# Mutating a minibinder against an Ideonella M48 peptidase domain protein

The site on this target, a peptidase M48 domain-containing protein from Ideonella, posed a problem of mixed chemistry. Exposed leucines and valines lay among arginines and glutamates, so a binder had to cover greasy surface without stranding the neighbouring charges away from water or a partner. The starting design was a helical minibinder of 77 residues.

Target sequence: MPRPFLPVLLAAVLGLTTAWAQAEETIEQVLLRSQAQRLADRGPALNPSPESVQNLRTSFERLKALAPELADVELQLVGGDLYAESLFGRRVVAASTAVGELPERERLLMLAHELGHQALGHWEALAGLYHQHVPAAVRRELTDPVAGVLGHEGSALSWRHEFEADAWGYRLARPLELGVEDAVGLLLRQGVLGDSPTHPGTRRRLLQLRMLENEIAGLPVPEQFRLMQVSWRGDGAASGR

Starting binder sequence: MKKIERMREFLDVLFPTGDATEEELRELVKFELDDAKYILKVIDKRKDSGDYENPEFIKFVKEEFKEEIEMLEELLE

In silico complex, binder last:
Amino acid sequence: MPRPFLPVLLAAVLGLTTAWAQAEETIEQVLLRSQAQRLADRGPALNPSPESVQNLRTSFERLKALAPELADVELQLVGGDLYAESLFGRRVVAASTAVGELPERERLLMLAHELGHQALGHWEALAGLYHQHVPAAVRRELTDPVAGVLGHEGSALSWRHEFEADAWGYRLARPLELGVEDAVGLLLRQGVLGDSPTHPGTRRRLLQLRMLENEIAGLPVPEQFRLMQVSWRGDGAASGR
Amino acid sequence: MKKIERMREFLDVLFPTGDATEEELRELVKFELDDAKYILKVIDKRKDSGDYENPEFIKFVKEEFKEEIEMLEELLE
């Protein structure tokens, strides 16, 4: 009999050290793998209602018709509860077939938000922020010193991206007879009220959309909201006035 | 004074107030109050139509908005 205790103990130690030291990924690869795991956990759409699929595809194409720069963005069907997500590094929006069961106006807003992430280059900005702090392979000695700053800056960027996607999506879809009432319905149906590290809470999102709607309709908007819009847009060059 | 500090504290929860003057802070509080009342009205309209799937969540949300409205009205007194 070989020395079974020695091989087991040695393999466990070597396995941890060897796997950890040899499993080097860039920060971009880590982010992509994390999203792929979330998507895989949902699984494929199993026997989806033809009506739900048709509603989803029709709404998606209707939005793309309003934004020709997104014509190459594809829709990927997935399973599970209500869900949509712009995929990192890909011209794809993944959506569950449950989105096809929403009231049309809520479905349009949900999809338009995800298309906003595509239109605004949010993956590239996120990857760039993380790359600035972790330019080489992801290793504990390189990431531990910056984890606090990266967490703070990543959260702030994610919140900005969510507000930008809300505003972009609302502007895109509003001509389809949508209003803030539809955003209230959608956000409350999703069942989330409070803030998270990656997403501002429902109250903040609805407040922004109400101010945005007033601006579009030529109704009064507090001056501080207009100042915040310039800050959210960065340089403000594209707005002009 | 003390109301200005309370306005900043309350508003800064939702978005930064920066160097806003008292008049600008009151305008923001008034807008937030009108918006909270609007949202509550939309919730009630949809509740009557049976559109909500989670009535306990909606009840909680309505209570939060009612509390916010009371606080905002106090700030404007």

All structures and outcomes here came from a computational model, and are plausible predictions that no experiment has checked.

Binder helix 2 ran across the site, from target P222 at one end to target E181 and L188 at the other. The end of helix 1 met target R203 and R204, while helix 3 covered the target loop around L193. Each trial was made on the working design, meaning the best one so far, and compared with it.

## The two ends of helix 2

In trial 1, the binder mutation E27D was predicted to be harmless. E27, early in helix 2, had rested against target P222, whereas the shorter aspartate kept the charge but found no lasting partner. That contact therefore seemed to contribute little. Without a gain, the mutation was not kept.

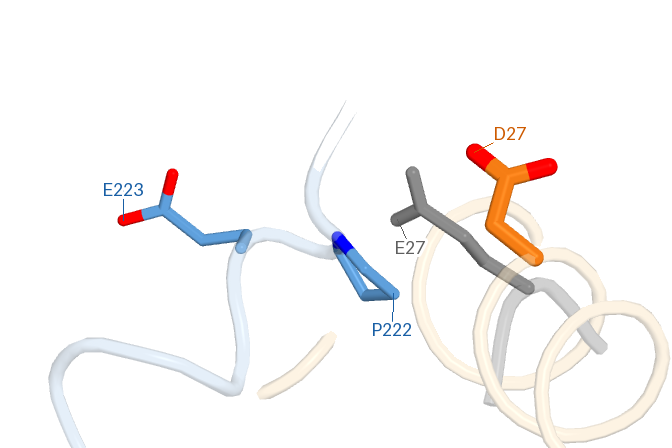
E27D beside target P222 and E223, with the old side chain in gray, the new one in orange and target residues in blue. Only one of the repeated predictions is pictured each time, with dashes for its possible hydrogen bonds; the text counts only contacts that most of the models share.

Trial 2 put proline at the same position, and E27P was also predicted to be harmless. The ring only grazed target P222. Proline removes the charge and a backbone hydrogen-bond donor, but it is often tolerated near the start of a helix, which may have applied here. The working design kept E27.

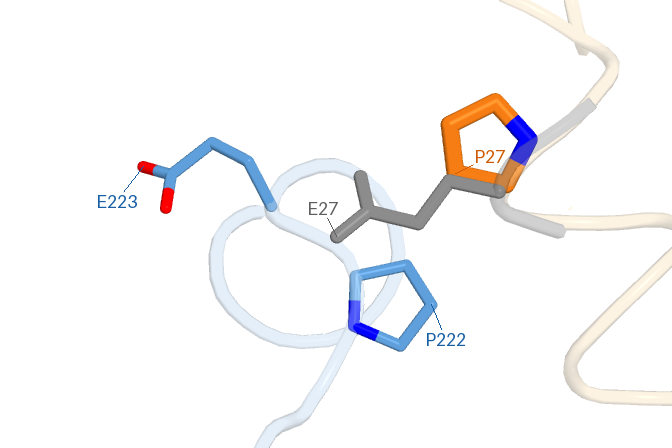
E27P with target P222 and E223.

K45A, toward the other end of helix 2, came out as harmless in the prediction for trial 3. Alanine gave up the lysine's salt bridge to target E181. Meanwhile binder R46 left target G185 and R189 and paired with target D182, and binder Y52 settled against target R189. The new ion pair may have compensated for the old one. The mutation was not carried forward.

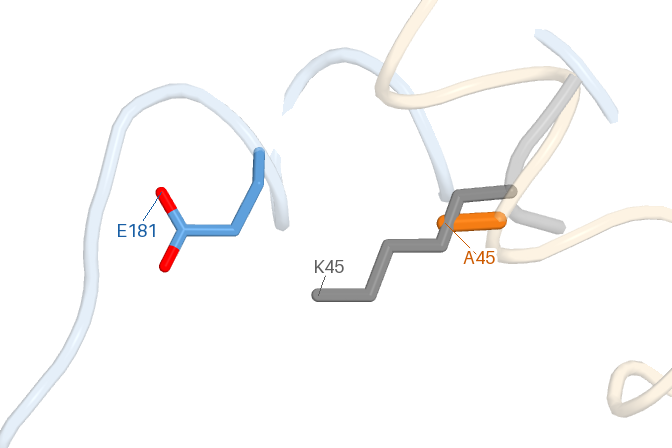
K45A next to target E181.

## The flanking helices and the central leucines

Trial 4 combined V13I and L14N in helix 1 with F60E in helix 3, a set predicted to be harmless. Binder positions 13 and 14 still hydrogen-bonded to target R204 through their backbone, an interaction that does not require a particular side chain. N14 lost the leucine's contact with target R203, while E60 lay against target L193 as the phenylalanine had. Elsewhere, binder E32 reached target L207 and binder E27 left target P222. The working design stayed as it was.

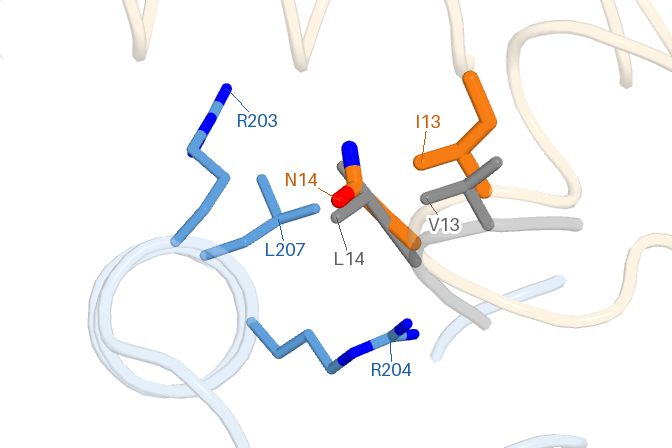
L14N and V13I near target R203, R204 and L207.

A36F, I39R and F57Q, made together in trial 5, were predicted to be harmful. On helix 2, position 36 only brushed target R203 with either side chain, and R39 kept the isoleucine's contact with target L206 but lost V184. On helix 3, F57 had covered target L188, G191, V192 and L193. Glutamine stayed against G191 and hydrogen-bonded to the backbone of target L188 and R189.

Although binder E32 gained target L207 and binder V61 gained target V192, the centre loosened. Target R203 lost its bonds to binder D35 and the E32 backbone, and D35 also left target L207. Putting polar groups over nonpolar surface was a plausible cause, but no single mutation could be blamed. All were dropped.

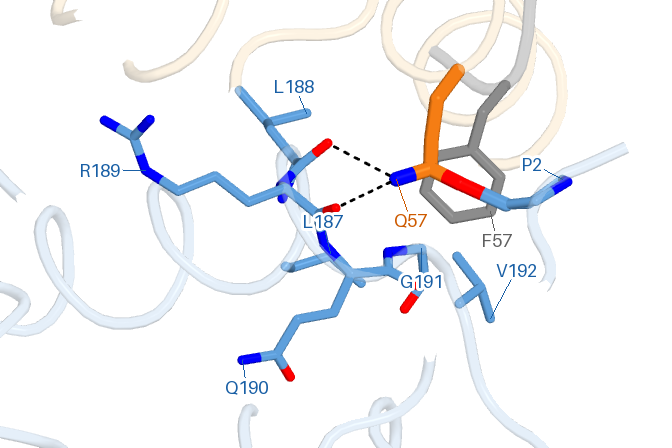
F57Q among target residues including L187, L188, R189, G191 and V192.

Trial 6 tested E32V alone, and it was predicted to be helpful. This helix 2 position kept its backbone hydrogen bond to target R203, and the valine added a contact with target L207. A compact hydrocarbon probably suited that leucine better than a carboxylate, which is costly to take out of water. E32V entered the working design.

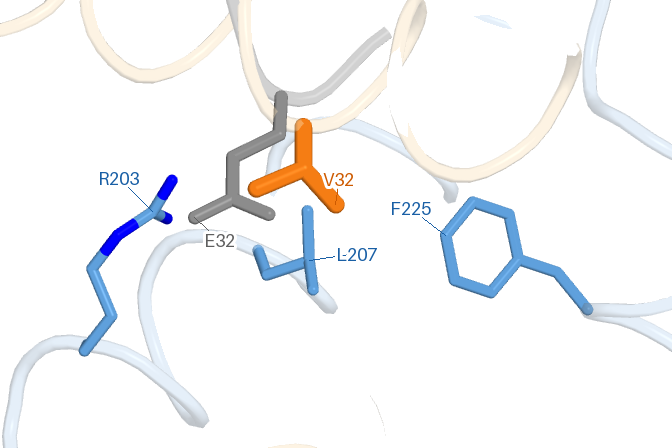
E32V with target R203, L207 and F225.

## Charged and nonpolar patches along helix 2

The prediction for R46Y in trial 7 was that it would be harmless. Late in helix 2, the arginine had formed a salt bridge with target E106 but also sat near the like charge of target R189. Tyrosine removed both the attraction and the repulsion while staying against target G185. In the following loop, binder Y52 gained contacts with target G185 and L188, and binder D51 lost both its salt bridge to target R189 and its unfavourable closeness to target E106. These changes may have roughly cancelled, and R46 was retained.

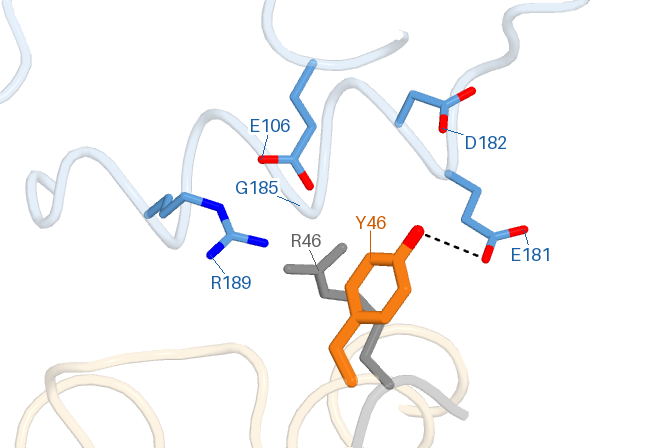
R46Y surrounded by target E106, E181, D182, G185 and R189.

Trial 8 introduced D35P, I58N and E64R, which together were predicted to be very harmful. D35, in the middle of helix 2, had bridged target R203 and R210. Proline touched target L206 and R210 but could pair with neither charge, and probably strained the helix as well. On helix 3, N58 kept little of the isoleucine's contact with target L188, and R64 reached target L193 while bringing a positive charge close to target R203.

Binder F15 and F31 also came away from target L207, and binder V32 lost its backbone bond to R203. New salt bridges from binder D34 to target R210 and from binder K41 to target E181 did not make up the difference. D35P was a natural suspect, though it was never tested alone. The set was discarded.

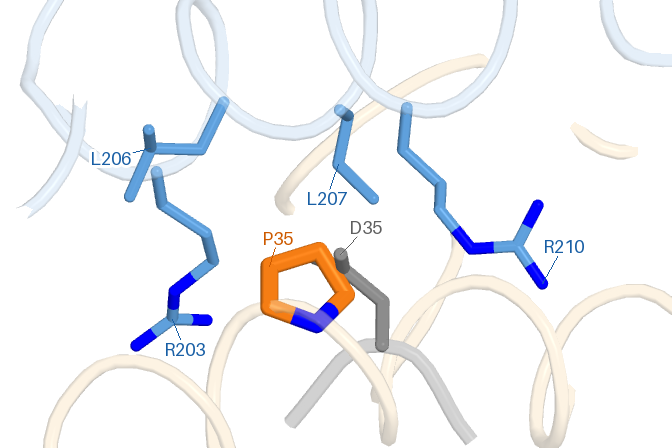
D35P facing target R203, L206, L207 and R210.

In trial 9, the combination of R46H, E53D and E68V was predicted to be harmful. Each mutation removed a salt bridge. H46 lost target E106 and leaned on target E181 instead, the shorter D53 in the loop no longer reached target R189, and V68 on helix 3 let go of target R203. That arginine also lost its bonds to binder D35 and the V32 backbone, although binder D34 paired with target R210. Since trial 7 had tolerated losing the E106 bridge, the disruption around R203 seemed a likelier explanation. None of these mutations was kept.

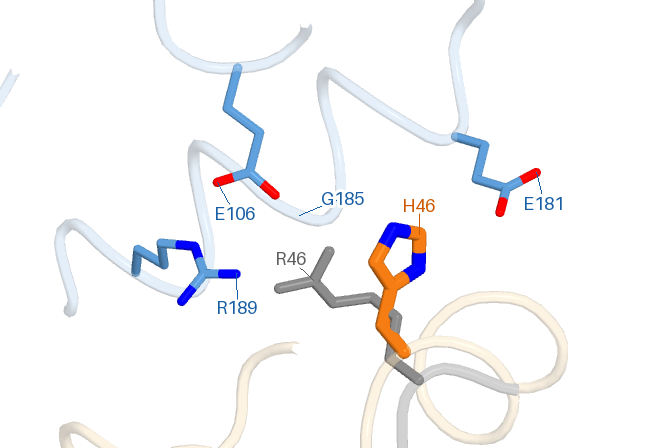
R46H with target E106, E181, G185 and R189.

Trial 10 enlarged three nonpolar side chains through V32I, I43W and V61I, and the result was predicted to be harmful. I32 kept the valine's contacts and added target F225. W43 on helix 2 lay against target L188 as isoleucine had, while I61 on helix 3 held target L193 but lost L188. Binder F15 left target L207, and binder D51 moved away from target R189 and E106. The extra bulk might have disturbed the fit, but the contacts did not clearly explain the result. The working design was unchanged.

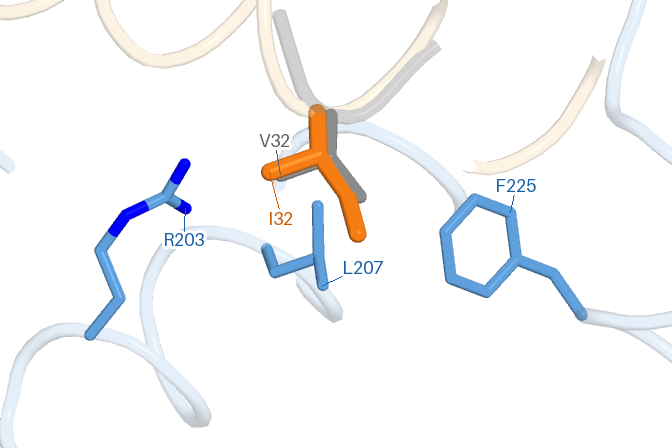
V32I beside target R203, L207 and F225.

V13K, R46K and V61A made up trial 11 and were predicted to be helpful. K13 preserved the backbone hydrogen bond to target R204. K46 exchanged the arginine's salt bridge to target E106 for one to target E181, lay along target G185 and L188, and was no longer close to target R189. A61 gave up the valine's contacts with target L188 and L193, while binder Y52 gained a hydrogen bond to E106 and settled onto G185 and L188. Binder Y38 lost its hydrogen bond to the E181 backbone, and binder D51 moved clear of E106.

Less repulsion between like charges and a better seated Y52 could have accounted for the gain, but the mutations were not tested separately. All three joined E32V in the working design.

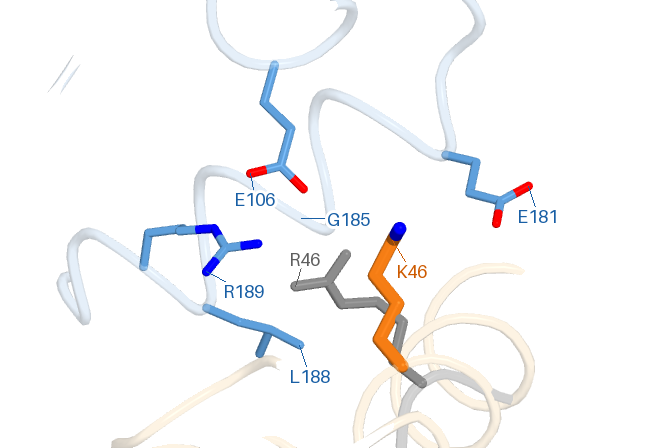
R46K among target E106, E181, G185, L188 and R189.

## The rim near target R189 and F225

D51E, in the loop after helix 2, was predicted to be harmless in trial 12. The position now hydrogen-bonded to target R189 through its backbone, so a longer side chain left the bond intact. At the far end of the site, binder E24 replaced binder A20 against target Q224. D51 stayed in the working design.

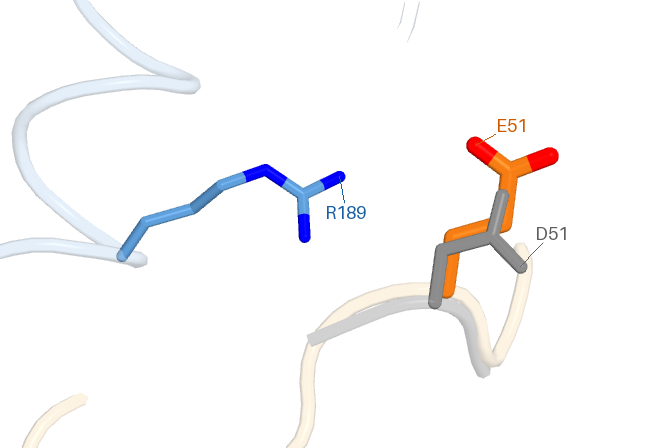
D51E next to target R189.

Trial 13 made L28M early in helix 2, another change predicted to be harmless. Leucine had touched target P222, Q224 and F225, and methionine kept Q224 and F225. Binder F31 gained target V221 and binder V32 gained F225, while binder A20 lost Q224. This patch appeared to accept either nonpolar side chain through small adjustments, and the mutation was not adopted.

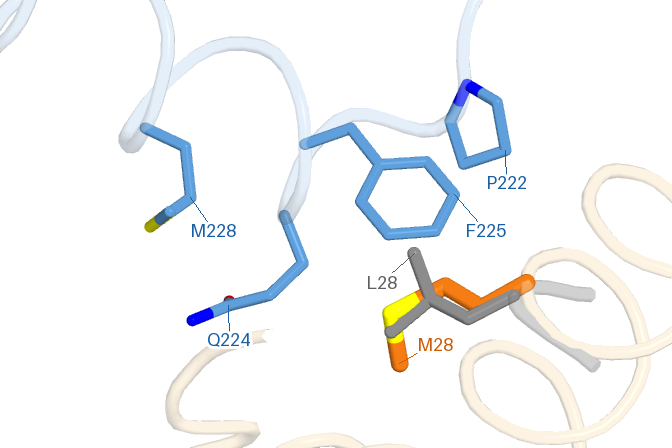
L28M against target P222, Q224, F225 and M228.

In trial 14, L28M returned alongside the charge reversals D12K and K66E, and the prediction was again a harmless change. M28 made the same contacts as in trial 13, with binder V32 again reaching target F225 and binder F31 now touching target N214. Position 12 on helix 1 and position 66 on helix 3 had no persistent contact with the target before or after, which probably explained why their charges could be swapped. The set was left out.

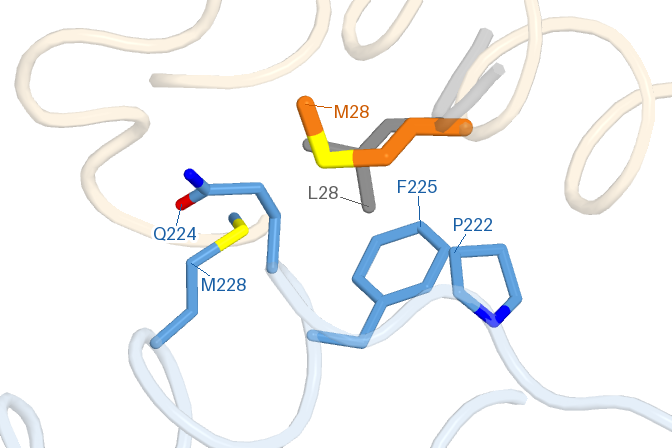
L28M in trial 14, with target P222, Q224, F225 and M228.

## The tyrosines near target E181 and G185

Y38W, tested in trial 15, was predicted to be harmless. The larger ring on helix 2 kept the tyrosine's contacts with target V180 and R210 and extended to target E181. However, binder K45 and K46 lost their salt bridges to E181, and binder F31 left target F225. Added ring contact may have been offset by these losses. The working design retained Y38.

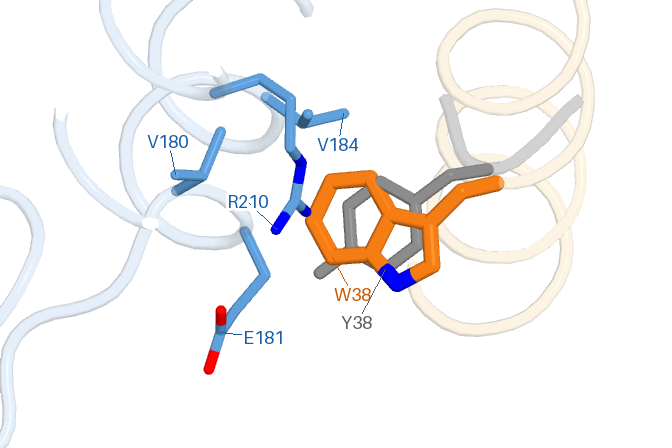
Y38W with target V180, E181, V184 and R210.

Trial 16 removed a hydroxyl from the binder loop with Y52F, which was predicted to be harmless. Tyrosine had hydrogen-bonded to target E106 and R189 and rested on target G185, L188 and R189, whereas phenylalanine only skimmed that surface. Binder K46 also lost its E181 salt bridge and its L188 contact, and binder F57 left target L187. In return, binder Y38 and K45 drew against target E181, with Y38 regaining its hydrogen bond to that backbone. The contacts did not fully explain why the losses cost so little. Y52 was kept.

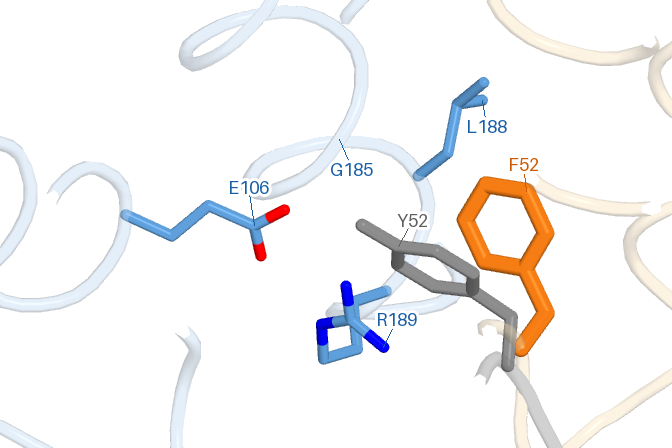
Y52F near target E106, G185, L188 and R189.

## The whole interface

The best design overall was the one from trial 11, carrying V13K, E32V, R46K and V61A. Together these mutations were predicted to be very helpful relative to the start, and the interface was modelled with confidence.

Final binder sequence: MKKIERMREFLDKLFPTGDATEEELRELVKFVLDDAKYILKVIDKKKDSGDYENPEFIKFAKEEFKEEIEMLEELLE

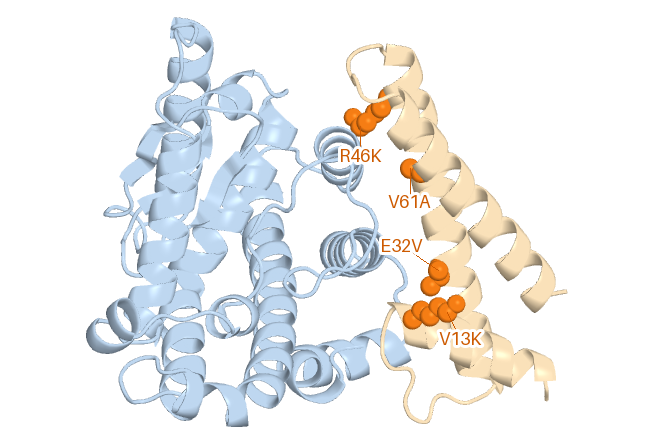
The final complex, with the target in pale blue, the binder in pale orange and side chains that differ from the start as orange spheres.

The predictions favoured a binder with acidic side chains facing the target's central arginines: D35 between target R203 and R210, and E68 beside R203. Around them they favoured nonpolar cover, with binder F15, F31 and V32 over target L207, binder I39 over target V184 and L206, and an aromatic F57 across target L188 and the adjoining loop. Valine in place of glutamate at binder position 32 was the only gain traced to a single mutation. Lysine at binder position 46, paired with target E181, was favoured as part of a set with K13 and a small A61.

The rim was more permissive. Binder positions 13, 14 and 51 made their hydrogen bonds through the backbone and accepted other side chains, as did positions 27, 45 and 60. Position 28 took leucine or methionine, and positions 38 and 52 each took another aromatic ring.

The evidence on what to avoid came entirely from combined mutations. The predictions disfavoured sets that put proline in the middle of helix 2, made binder positions 39 and 57 polar, or enlarged positions 32, 43 and 61 together. Every harmful set either separated binder D35 from target R203 or pulled binder F15 off target L207, so the predictions favoured keeping both that salt bridge and the nonpolar cover beside it.